The starting design is a 91-residue minibinder that lays its β-sheet against a PepSY domain-containing protein from Candidatus Lokiarchaeota. All structures here are modeled, so every effect on binding is a prediction and not a measurement.

Target sequence: MNESLNSLFSRWNELNAQIAQDLGSFDFESIKKIRKEQKQIENSIYDEVLLKAPQDIKQILPEECGEMEMGYEMSKNKFYFVMEAPDQDEEGPMILDAITIDSSGNVELIKDFEPPE

Starting binder: SRSERKREELRRLLESAEDISIIFADDDDDESLYFLVLRFRDGGSVVTADVRLSRRGIVHVFLRIRDANGKTEVRNFFFRVSELKRLLRSR

Predicted structure:
Amino acid sequence: MNESLNSLFSRWNELNAQIAQDLGSFDFESIKKIRKEQKQIENSIYDEVLLKAPQDIKQILPEECGEMEMGYEMSKNKFYFVMEAPDQDEEGPMILDAITIDSSGNVELIKDFEPPE
Amino acid sequence: SRSERKREELRRLLESAEDISIIFADDDDDESLYFLVLRFRDGGSVVTADVRLSRRGIVHVFLRIRDANGKTEVRNFFFRVSELKRLLRSR
Repeated sequence: MNESLNSLFSRWNELNAQIAQDLGSFDFESIKKIRKEQKQIENSIYDEVLLKAPQDIKQILPEECGEMEMGYEMSKNKFYFVMEAPDQDEEGPMILDAITIDSSGNVELIKDFEPPE
Repeated sequence: SRSERKREELRRLLESAEDISIIFADDDDDESLYFLVLRFRDGGSVVTADVRLSRRGIVHVFLRIRDANGKTEVRNFFFRVSELKRLLRSR
């Protein structure tokens, strides 16, 4: 990895602000370019997850982060990847699990994850 | 629950909107980008969202709410595709 996790989290979140500006002007070509950069950052963060996750977490991780959705929780300085929890009622509300990584590379699994506001 | 309150919040925003624009923007690599723009009769609040879809069918609505005072709040909603479709049709 060529950049720190702090830099990657910051850039990912900064690109969301750029998307917001471009939505206001309907500049969809710019948004497509920004999302390509964001996806590269998402892949870089997930590479660190795959490298640093404890073995029991590593065993359940998909090979690519594109199978999940993700976000950044600024107050905790953690990036999260959400997946649907196993064995849930498909007719009820979706229950989420999350894999989080902090700026020090600590990877955790959080069951029944409540996404930040 | 918190999830139920979030869903109700989004439902109320959709019901109060004068107009909802959903815009497709195809990308190069199997991701369709969707944008949700809500316009309100009083002109006080502006709500925009970009909508992202995982390959396993998780829909992420990254929603931005700017109130009449200029304060911006971000909301993250995660749905199955069927849940979002039902919510949008109920308006």

On one side of the sheet, binder I23, F35 and T48 meet a hydrophobic patch formed by target L23, F28 and I31. On the other, binder I58 and F78 rest against the target's strands, while the first helix reaches its C-terminal tail. Several binder arginines pair with target glutamates.

Below, residues belong to the binder unless labeled as the target's. Each mutant is compared with the parent sequence, meaning the best design up to that point.

## Mutant 1: L33T and R64H

Should L33T and R64H be made, recognition of the target is predicted to improve. The smaller T33 gives up leucine's packing against target R35. H64 stays against target A20 but lacks arginine's hydrogen bond to the backbone of target N16. Elsewhere, R52 gains a salt bridge to target E42, and H60 a hydrogen bond to the backbone of target M70. The benefit may therefore be indirect, and neither replacement can be credited alone. Both are carried forward.

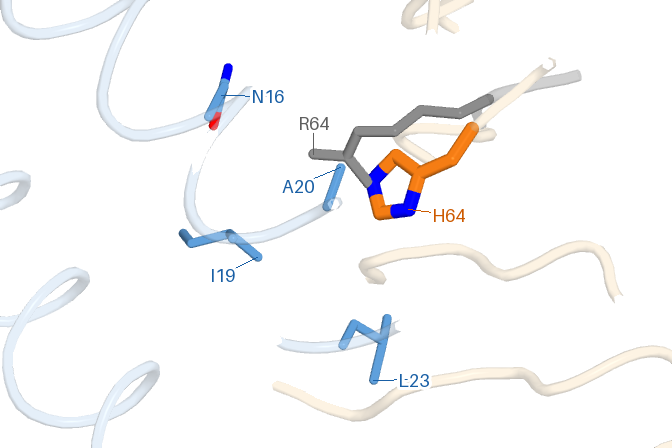
R64H beside target N16, I19, A20 and L23, with the old side chain gray, the new one orange and target residues blue. In every panel, a dashed line is a polar contact in that particular model; the description keeps to bonds found in a majority of the models.

## Mutant 2: I58F

In predicted binding, I58F versus the parent sequence gives a large advantage to the parent. I58, on strand 4, fits against target E69 and M83, whereas the mutant cannot be placed reliably on the target. A rigid aromatic ring is probably too bulky for this site.

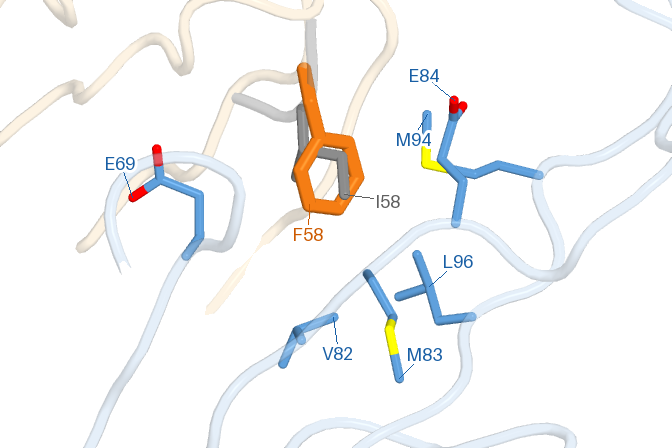
I58F among target E69, V82, M83, M94 and L96.

## Mutant 3: A25F

One would expect the A25F mutant to bind far more weakly than the parent sequence. On strand 1, alanine only grazes target K32, while phenylalanine packs against it. However, V37 loses contact with target F26, and R75 its salt bridge to target E117. Accommodating the ring may shift the binder, buying a local contact at the expense of others.

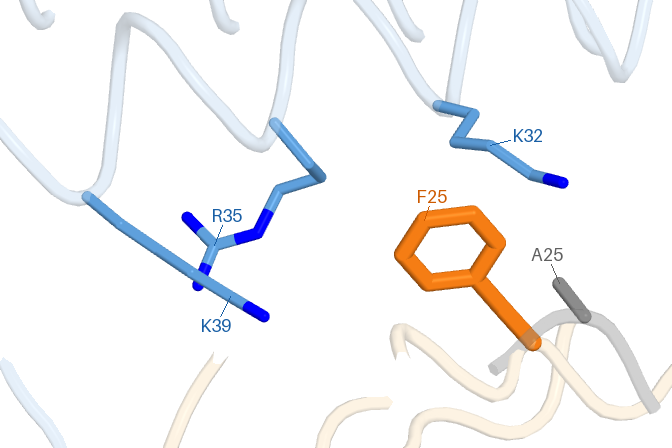
A25F near target K32, R35 and K39.

## Mutant 4: R52D and F62L

Together, R52D and F62L are predicted to leave the binder much less able to bind. In the parent, R52 on strand 3 hydrogen-bonds to target N16 and Q38 and pairs with target E42, while F62 on strand 4 leans on target W12. No dependable arrangement emerges for the mutant. A short, negative aspartate is unlikely to sustain arginine's network, although losing the ring may also matter.

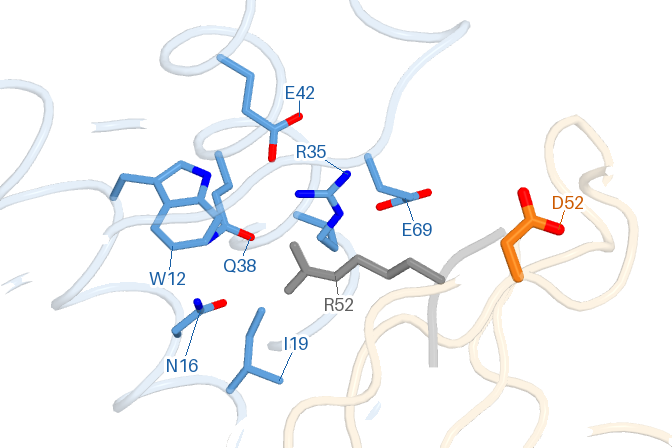
R52D, superimposed on the parent's pose, with target N16, R35, Q38 and E42.

## Mutant 5: S3L

Compared with the parent sequence, S3L produces tighter predicted binding. Serine in the first helix scarcely reaches target E114, but leucine settles against target L96 and P115, and neighboring E4 gains contact with target P93. Covering these nonpolar side chains with another plausibly explains the gain. S3L is retained.

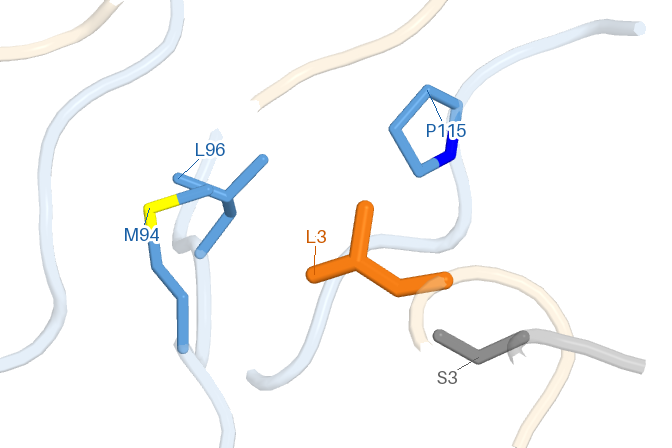
S3L beside target M94, L96 and P115.

## Mutant 6: I23V and R56K

Should I23V and R56K be made, recognition is expected to deteriorate. V23 still touches target F28, and K56 still lies against target E67, but the salt bridge that arginine makes there from its loop is gone. Lysine keeps the charge without the reach or forked geometry of arginine. That may account for the loss, though the smaller valine could contribute.

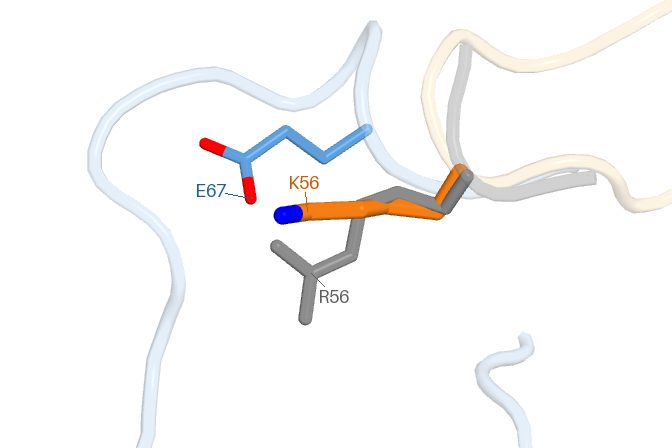
R56K beside target E67.

## Mutant 7: I23R and N76K

Set against the mutant carrying I23R and N76K, the parent sequence has a large predicted advantage. Its I23 contacts target F28, and its N76, on strand 5, hydrogen-bonds to the backbone of target E117. The mutant's placement is too uncertain to assign contacts. A charge in the hydrophobic patch is a plausible cost, but the two effects cannot be separated.

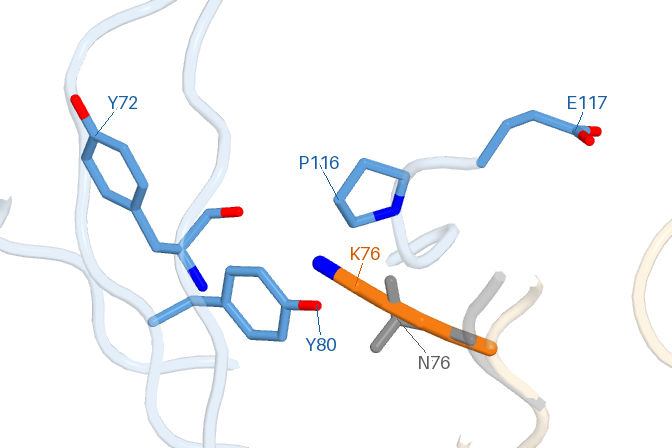
N76K near target Y72, Y80, P116 and E117.

## Mutant 8: F35Y and N76Y

One would expect F35Y with N76Y to weaken binding greatly, and no convincing complex is obtained. In the parent, F35 on strand 2 nestles among target L23, F28 and I31, where tyrosine's hydroxyl might be buried without a partner. A large ring at position 76 could also disturb the hydrogen bonds to target E117.

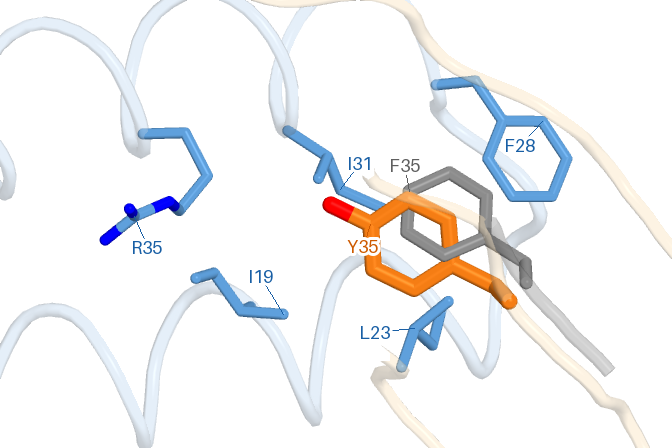
F35Y among target I19, L23, F28 and I31.

## Mutant 9: R2Q and D30V

R2Q and D30V are predicted to leave the binder about as able to bind as before. In the helix, Q2 still touches target E114 but forfeits salt bridges to target E114 and E117. In a loop, V30 removes a negative charge near target E64 and extends its packing from target G66 to target E67. Loss and gain may cancel, or both may be minor. The parent sequence stands.

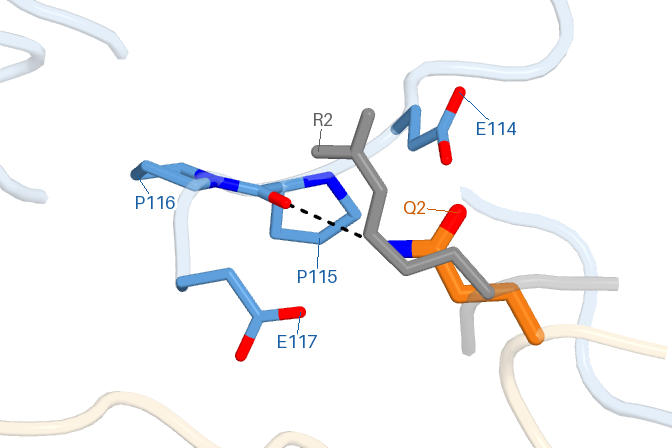
R2Q alongside target E114, P115, P116 and E117.

## Mutant 10: L53V and I58L

Relative to the parent sequence, L53V with I58L produces tighter computed binding. Position 53 only brushes target E69 with either side chain. L58 keeps isoleucine's contacts with target E69 and M83, gives up target E84, and adds target V82, M94 and L96. Leucine branches one carbon farther from the backbone, which may fit this largely nonpolar surface better without adding volume. The contacts point to position 58, but neither replacement is tested alone. Both are carried forward.

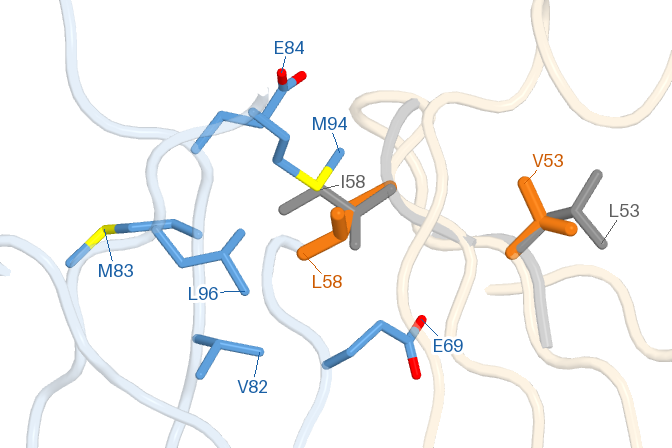
I58L and L53V with target E69, V82, M83, M94 and L96.

## Mutant 11: R52D and H60K

Should R52D and H60K be made, predicted recognition deteriorates sharply. K60 preserves histidine's contact with target E69 and its hydrogen bond to the backbone of target M70. D52, however, loses the links to target N16, Q38 and E42 and puts a negative charge near target E69. Position 52 thus seems the likelier source of the loss.

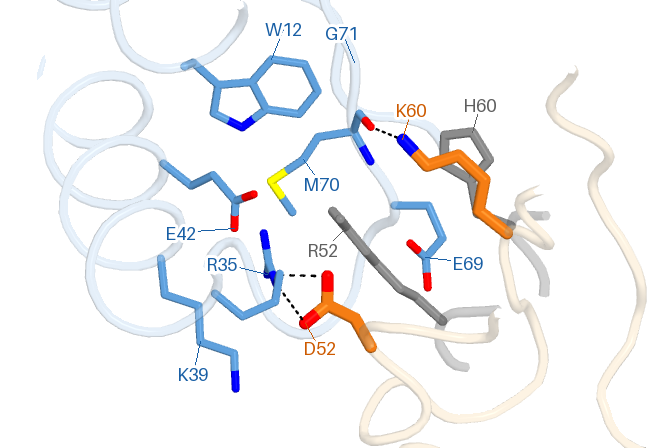
R52D and H60K with target R35, E42, E69 and M70.

## Mutant 12: R52E

Between R52E and the parent sequence, the predicted advantage lies heavily with the parent. Arginine sits close to the like-charged target R35, and glutamate turns that encounter into a salt bridge. Yet it abandons target N16, Q38 and E42. This single replacement suggests that arginine's network is worth much more than relief from one repulsion.

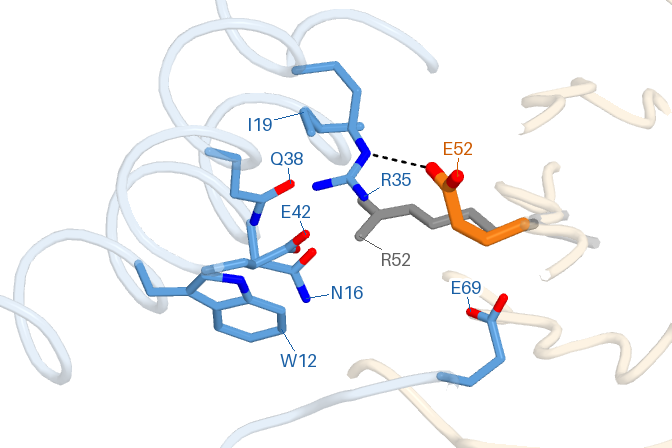
R52E among target N16, R35, Q38 and E42.

## Mutant 13: F62L

One would expect F62L alone to bind more weakly than the parent sequence. Phenylalanine lies against target W12 and N16, whereas leucine leaves the tryptophan and hardly reaches the asparagine. The salt bridge from R52 to target E42 also disappears. The broad ring probably supplies packing that helps seat the neighboring strand.

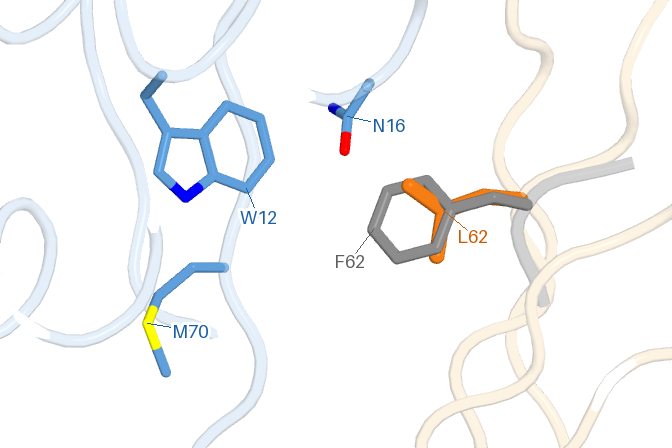
F62L near target W12, N16 and M70.

## Mutant 14: R52D and F62L

Repeated in the current parent sequence, R52D and F62L are again predicted to leave the binder far less able to bind. The parent uses these positions to engage target W12, N16, Q38 and E42, and the mutant has no trustworthy bound position. The replacements adopted since mutant 4 apparently cannot compensate.

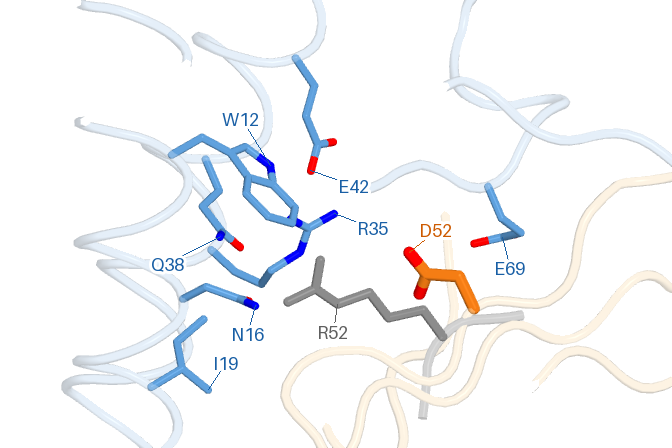
R52D with target W12, N16, Q38 and E42.

## Mutant 15: E31D and H64Y

Compared with the parent sequence, E31D with H64Y produces looser predicted binding. On strand 2, E31 forms a salt bridge with target R35, but aspartate, one methylene shorter, merely skims target K39 and G66. Y64 keeps histidine's contacts with target A20 and L23. Lost reach at position 31 is the more visible explanation, although tyrosine's bulk may play a part.

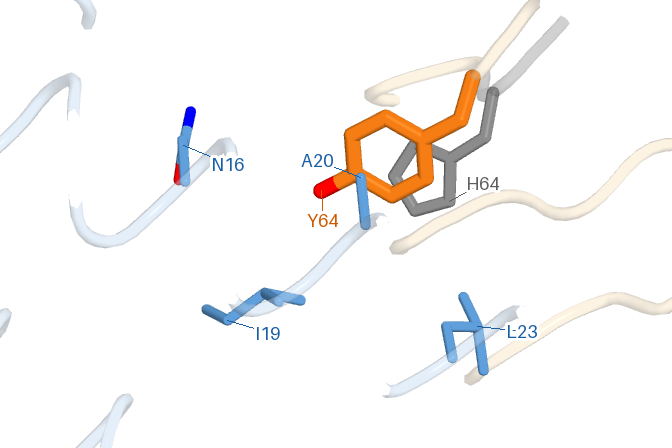
H64Y beside target N16, I19, A20 and L23.

## Mutant 16: R56D and V74K

Should R56D and V74K be made, recognition is expected to deteriorate severely. R56 pairs with target E67, which aspartate would probably repel. V74, on strand 5, lies just within reach of target N16, A20 and E117, where a long lysine might crowd the interface. Both explanations are tentative because the mutant yields no reliable complex, and neither replacement is kept.

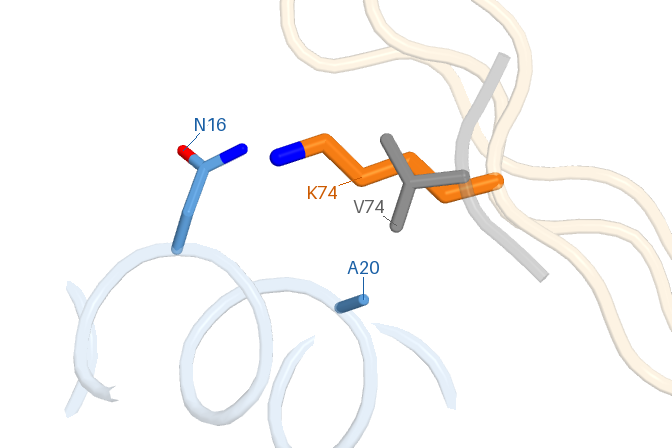
V74K, overlaid on the parent's pose, near target N16 and A20.

## The resulting design

The best design is mutant 10, which carries S3L, L33T, L53V, I58L and R64H. It is predicted to bind far better than the starting design, and its interface is modeled with confidence.

Final binder: SRLERKREELRRLLESAEDISIIFADDDDDESTYFLVLRFRDGGSVVTADVRVSRRGLVHVFLHIRDANGKTEVRNFFFRVSELKRLLRSR

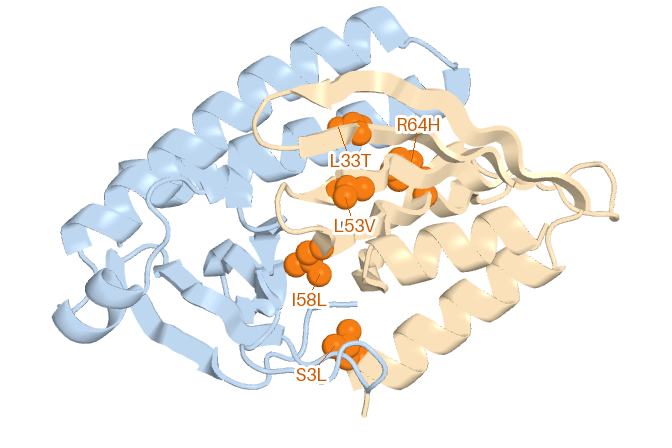
The final complex, with the target pale blue, the binder pale orange and side chains that differ from the start as orange spheres.

The predictions favor nonpolar side chains of well-matched shape: leucine at position 3 against target L96 and P115, leucine at 58 against target V82, M83, M94 and L96, and phenylalanine at 62 against target W12. They also support keeping I23 and F35 on the patch around target F28, and N76 beside target E117, although that evidence, like that for L58, comes from paired replacements.

Among charged positions, the clearest preference is for arginine at 52, linking target N16, Q38 and E42. Paired replacements further suggest arginine at 56 for target E67 and glutamate at 31 for target R35. The changes to avoid, by these predictions, are acidic residues at 52 or 56, phenylalanine at 25 or 58, and added polarity in the hydrophobic patch.